User: What are the target and the starting antibody, and how do they sit together?

Target, lachrymatory-factor synthase from Pooideae: MEKVTQESEQQAWQGAVEALLPSTPAAAAWPHLASFCALHRYLSGVDVCERVAGEDGHPGCVRYVASRAAPAPGEEDQDQHEAAPAAIATWAREELLELDDAARRLSYAVVGSNMGFGRYVATMMVVEEETEAAGCKLVWEFECEPVQGWSRDGLVGYLETTVKSMAARIVEAAAD

Starting Fv: VH: QVQLVQSGAEVKKPGSSVKVSCKASGYTIRTVGMHWVRQAPGQGLEWIGYIAAFNDLIEYNQKFKDKATITADESTNTAYMELSSLRSEDTAVYYCARLRGKDNYWGQGTLVTVSS VL: DIQMTQSPSTLSASVGDRVTITCSASSSVYKLHWYQQKPGKAPKLLIYTASKLASGVPARFSGSGSGTEFTLTISSLQPDDFATYYCHQSDSGSRTFGQGTKVEVK

Reply: The structures and outcomes here are all predictions from modeling, not measurements. H: and L: mark the antibody's heavy and light chains, each numbered sequentially, and target residues have no prefix.

The antibody lies along the helix carrying Lys164 to Ala174. CDR-H2 covers Ala168 and nearby Pro22, H:Glu59 pairs with Arg169, and H:His35 and L:Arg95 engage Glu172. CDR-L1 reaches Arg41 on another helix.

User: The first step is L:Tyr30→Ala. What does it do?

Reply: This CDR-L1 tyrosine rests against Arg41. The mutant ranks about level with the start and is not kept. Alanine still touches Arg41, and L:Asp91 gains a salt bridge to it, so the ring seems dispensable here.

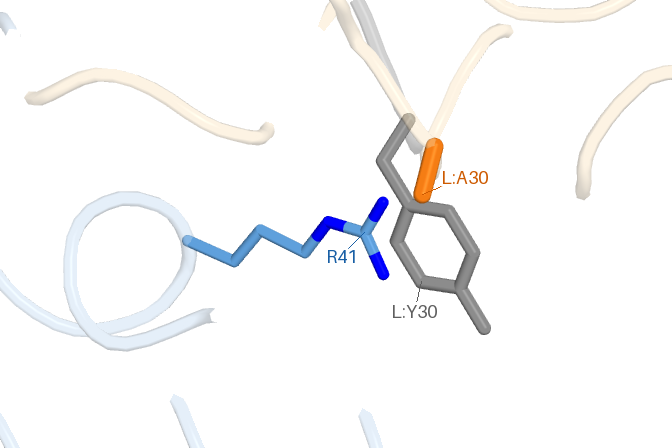
L:Tyr30→Ala beside Arg41, with the old side chain gray, the new one orange and target residues blue. Here and below, any dashes link polar atoms that lie close in one sampled model; the text follows the consensus of the predictions, so the two can differ.

User: What about L:Ser92→Pro?

Reply: The serine, in CDR-L3, only grazes Ser44 and Arg169. Proline ranks higher and becomes the current lead. It packs against Arg41, Tyr42 and Arg169, probably filling the space between the helices while stiffening the loop.

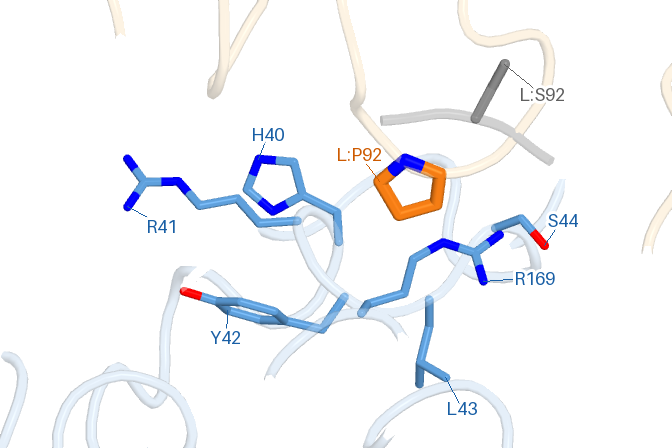
L:Ser92→Pro with Arg41, Tyr42, Ser44 and Arg169.

User: And H:Tyr50→Thr + L:Tyr30→Glu?

Reply: H:Tyr50 in CDR-H2 brushes Ala168, Arg169 and Glu172, while L:Tyr30 leans on Arg41. The pair ranks far lower. Glutamate forms a salt bridge with Arg41, but threonine makes no steady contact and the pose shifts. This step cannot divide the blame.

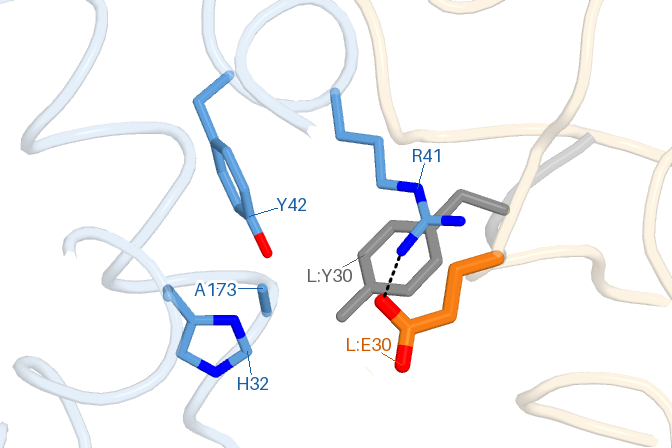
L:Tyr30→Glu with His32, Arg41, Tyr42 and Ala173.

User: How does H:Leu99→Phe fare?

Reply: This CDR-H3 leucine is just within reach of Glu172. The design ranks lower. Phenylalanine only skims Ala175, and H:Arg100 loses its packing on Glu172, suggesting that the bulk disturbs the loop.

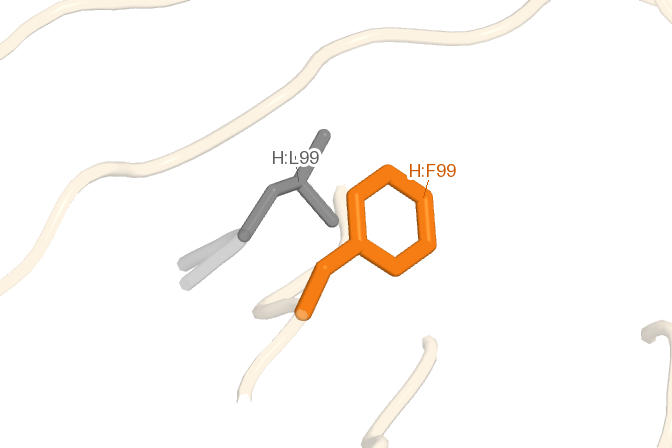
H:Leu99→Phe, with no target residue close enough to draw.

User: What happens with L:Tyr48→Arg?

Reply: In the current lead, this framework tyrosine lightly touches Asp176. Arginine ranks lower. It makes the same faint contact and no salt bridge, so the contacts leave the drop unexplained.

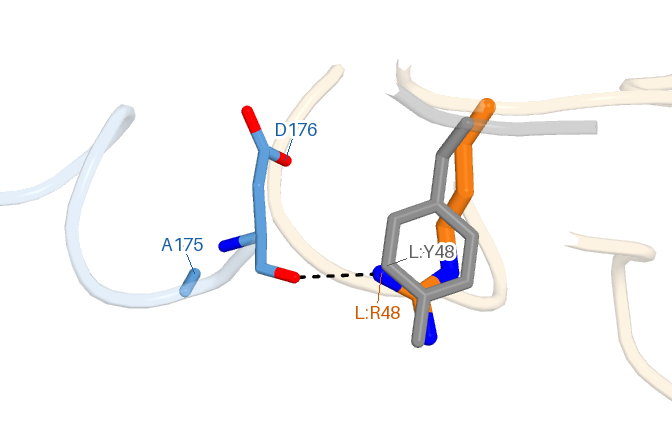
L:Tyr48→Arg near Ala175 and Asp176.

User: And H:Val32→Leu?

Reply: The CDR-H1 valine grazes Ser23. Leucine ranks far lower, and only brushes Val171. That small change hardly explains the fall, though the loop may need valine's compact shape.

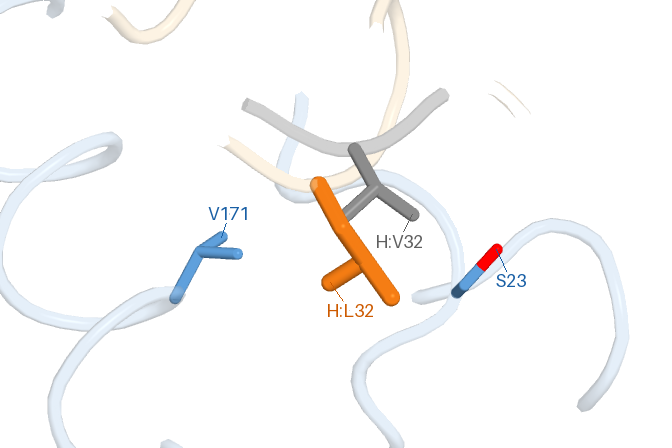
H:Val32→Leu with Ser23 and Val171.

User: What comes of L:Lys31→Leu?

Reply: This CDR-L1 lysine has slight contact with Ala173 and Asp176. The mutation ranks lower. Leucine packs on Glu172 and Ala173, but H:His35 loses its hydrogen bond to Glu172, and H:Phe54 leaves Ala168 and Val171. Those losses may outweigh the gain.

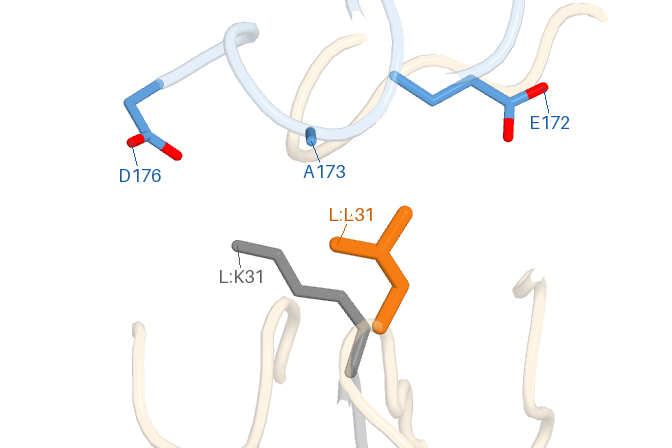
L:Lys31→Leu with Glu172, Ala173 and Asp176.

User: What does L:Tyr30→Glu do alone?

Reply: It again replaces the ring lying on Arg41, and ranks far lower even with H:Tyr50 intact. The salt bridge to Arg41 forms, so contacts do not explain the loss. Since alanine is tolerated, the cost may lie in taking a charge partly out of water.

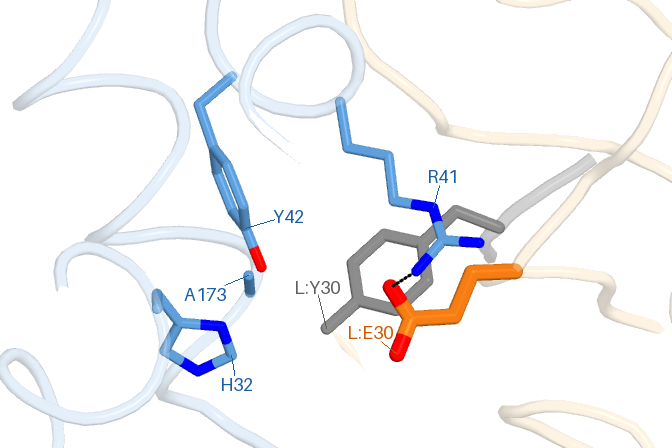
L:Tyr30→Glu with His32, Arg41, Tyr42 and Ala173.

User: How about H:Asn55→Val + L:Tyr30→Phe?

Reply: The CDR-H2 asparagine packs on Lys164 and hydrogen-bonds to its backbone, and the tyrosine sits on Arg41. Together the mutations rank higher, and both enter the current lead. Valine keeps the Lys164 packing without the bond, while phenylalanine touches Arg41 and Ala173. H:Val32, H:Ala52 and H:Phe54 gain contact with Val171, Ala168 and Ala167, respectively. Closer nonpolar packing probably helps, but neither mutation can take the credit alone.

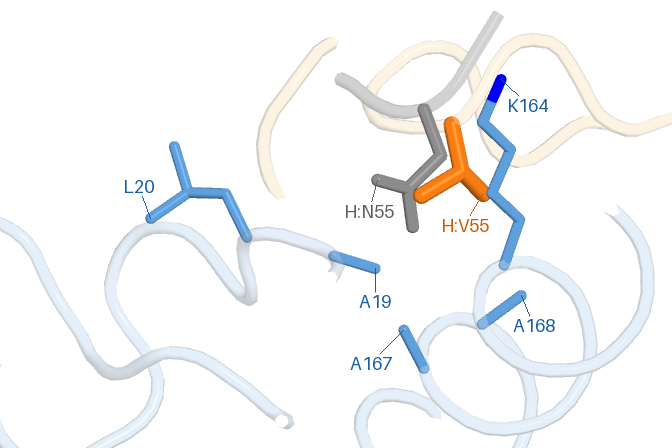
H:Asn55→Val with Leu20, Lys164, Ala167 and Ala168.

User: And H:Leu57→Tyr?

Reply: This CDR-H2 leucine lies against Ser165. Tyrosine ranks higher and is carried forward. It covers both Ser165 and Ala168, whose small side chains likely leave room for a flat ring. That apparently offsets lost contacts at Ala173 and Asp176.

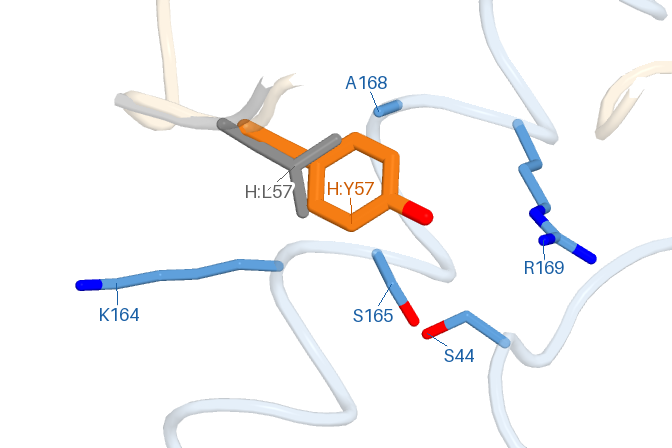
H:Leu57→Tyr with Lys164, Ser165, Ala168 and Arg169.

User: What does H:Phe54→Trp change?

Reply: The CDR-H2 phenylalanine sits on Pro22, Ala167, Ala168 and Val171. The ranking holds about steady, so the current lead stays. Tryptophan adds packing and a backbone hydrogen bond at Leu20 but gives up Ala167, and H:Val32 loses Val171. It looks like an even trade.

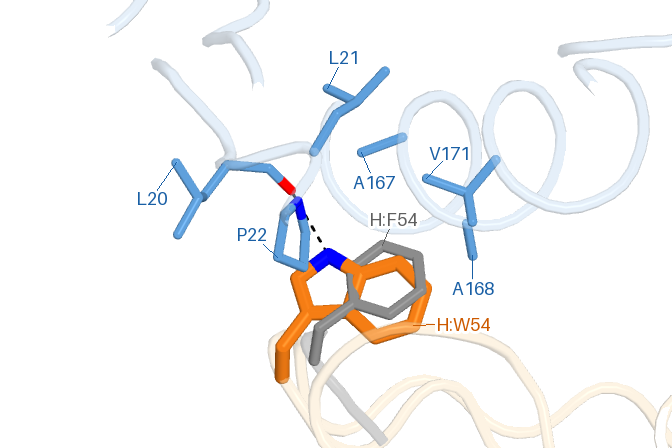
H:Phe54→Trp with Leu20, Pro22, Ala167, Ala168 and Val171.

User: What about L:Pro92→Ser?

Reply: The proline now contacts Arg41, Tyr42, Arg169 and Ala173. Restoring serine ranks far lower. It merely grazes Arg169, and CDR-H1 loses contacts with Ser23, Val171 and Glu172. Proline thus appears to help seat both chains.

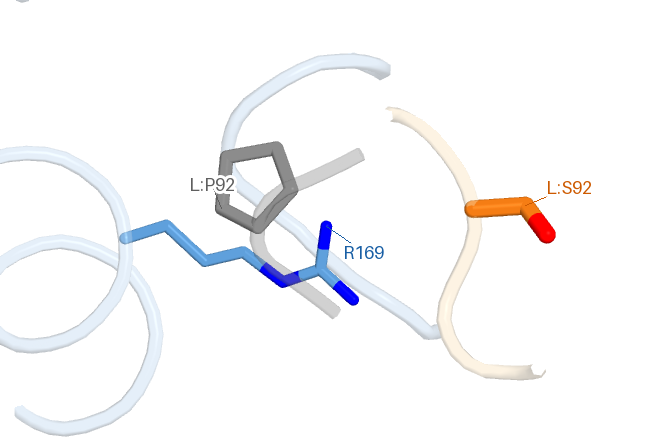
L:Pro92→Ser near Arg169, with the old binder laid onto the new pose.

User: And H:Phe54→Gln + L:Asp91→Glu?

Reply: The phenylalanine spans the nonpolar patch from Pro22 to Val171, and the CDR-L3 aspartate only just reaches Arg41. This combination ranks far lower. Glutamate pairs with Arg41, but glutamine retains only Pro22 and the pose moves. Losing the ring is a plausible cause, though neither mutation is isolated.

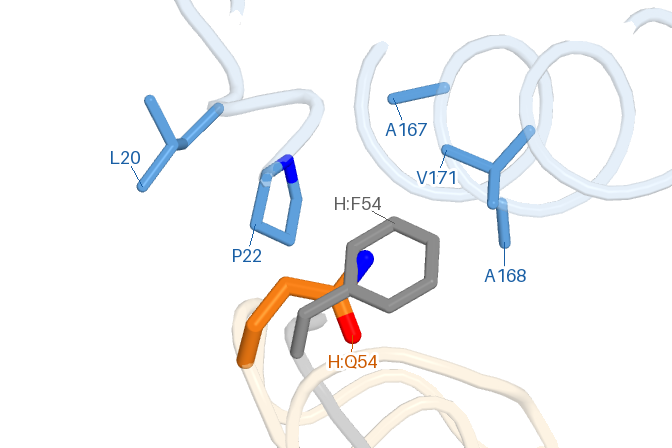
H:Phe54→Gln with Pro22, Ala167, Ala168 and Val171.

User: How does H:Arg100→Lys do?

Reply: This CDR-H3 arginine packs on Val171, Glu172 and Ala175 and hydrogen-bonds to the Val171 backbone. Lysine ranks about the same and is not adopted. It keeps only the Val171 and Ala175 packing, so a long, positive side chain may be enough.

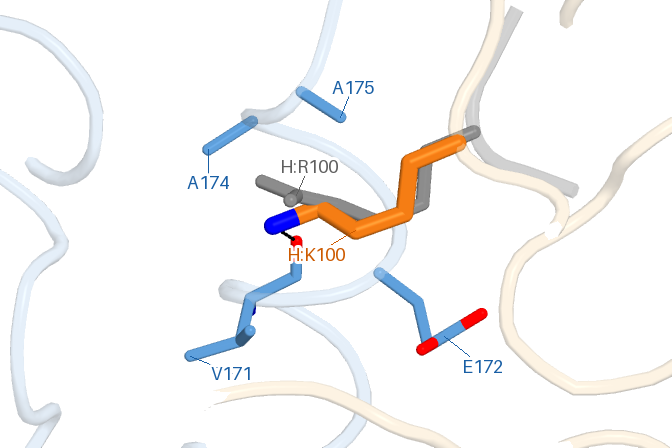
H:Arg100→Lys with Val171, Glu172 and Ala175.

User: What of H:Gly33→Asn + H:Phe54→Tyr?

Reply: The CDR-H1 glycine bonds to Glu172 through its backbone, and the phenylalanine covers Pro22, Ala167, Ala168 and Val171. The rank is essentially unchanged, and the current lead stands. Asparagine hydrogen-bonds to Glu172 and the Ala168 backbone, while tyrosine holds just Pro22 and Val171. The new bonds may balance the lost packing.

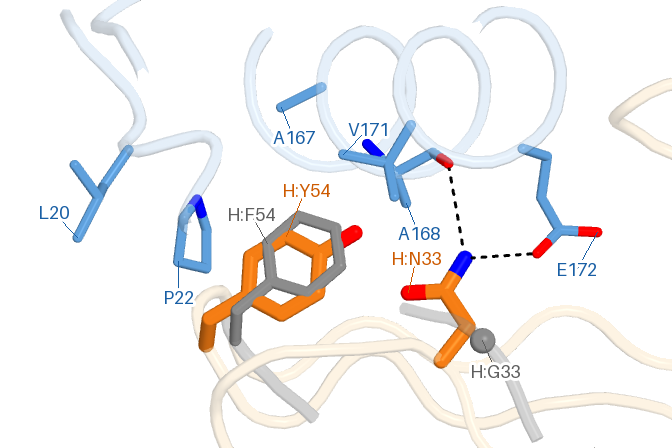
H:Gly33→Asn + H:Phe54→Tyr with Pro22, Ala168, Val171 and Glu172.

User: And H:Ala52→Asp?

Reply: This CDR-H2 alanine sits against Ala168. Aspartate ranks far lower, and the complex cannot be placed reliably, so there are no new contacts to read. A charge probably fits badly in this close, nonpolar spot.

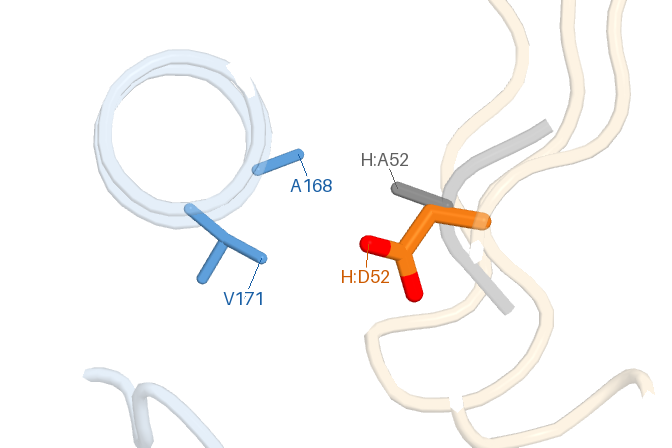
H:Ala52→Asp near Ala168 and Val171.

User: Which design is best overall?

Reply: It carries H:Asn55→Val + H:Leu57→Tyr + L:Tyr30→Phe + L:Ser92→Pro. It ranks far higher than the start, with a confidently predicted interface.

Its sequence: VH: QVQLVQSGAEVKKPGSSVKVSCKASGYTIRTVGMHWVRQAPGQGLEWIGYIAAFVDYIEYNQKFKDKATITADESTNTAYMELSSLRSEDTAVYYCARLRGKDNYWGQGTLVTVSS VL: DIQMTQSPSTLSASVGDRVTITCSASSSVFKLHWYQQKPGKAPKLLIYTASKLASGVPARFSGSGSGTEFTLTISSLQPDDFATYYCHQSDPGSRTFGQGTKVEVK

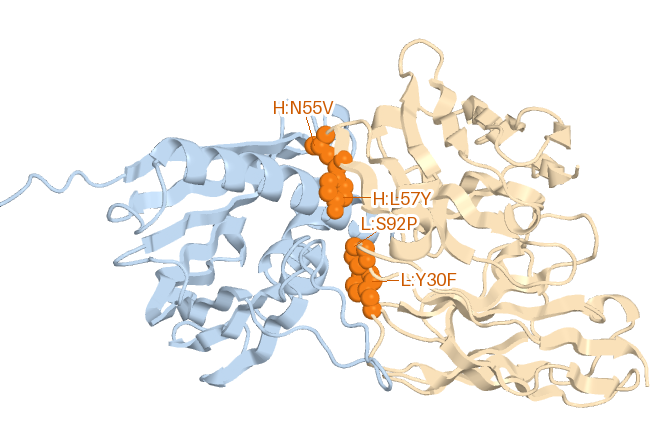
The final complex, with the target pale blue, the binder pale orange and side chains that differ from the start as orange spheres.

User: So what does this target want from a binder?

Reply: The predictions favor close, largely nonpolar packing along the Lys164 to Ala174 helix. That means an aromatic at H:54 over Pro22 and Val171, tyrosine at H:57 over Ser165 and Ala168, and compact residues at H:32 and H:52. Proline at L:92, against Arg41, Tyr42 and Arg169, has the clearest support. Valine at H:55 and phenylalanine at L:30 are favored as a pair.

The best model also keeps its polar anchors: H:Gly33, H:His35 and L:Arg95 on Glu172, and H:Glu59 on Arg169. Either arginine or lysine serves at H:100.

The predictions disfavor acids at L:30 and H:52, extra bulk at H:32 and H:99, leucine at L:31 and arginine at L:48. A new salt bridge to Arg41 is no reason by itself to expect tighter binding.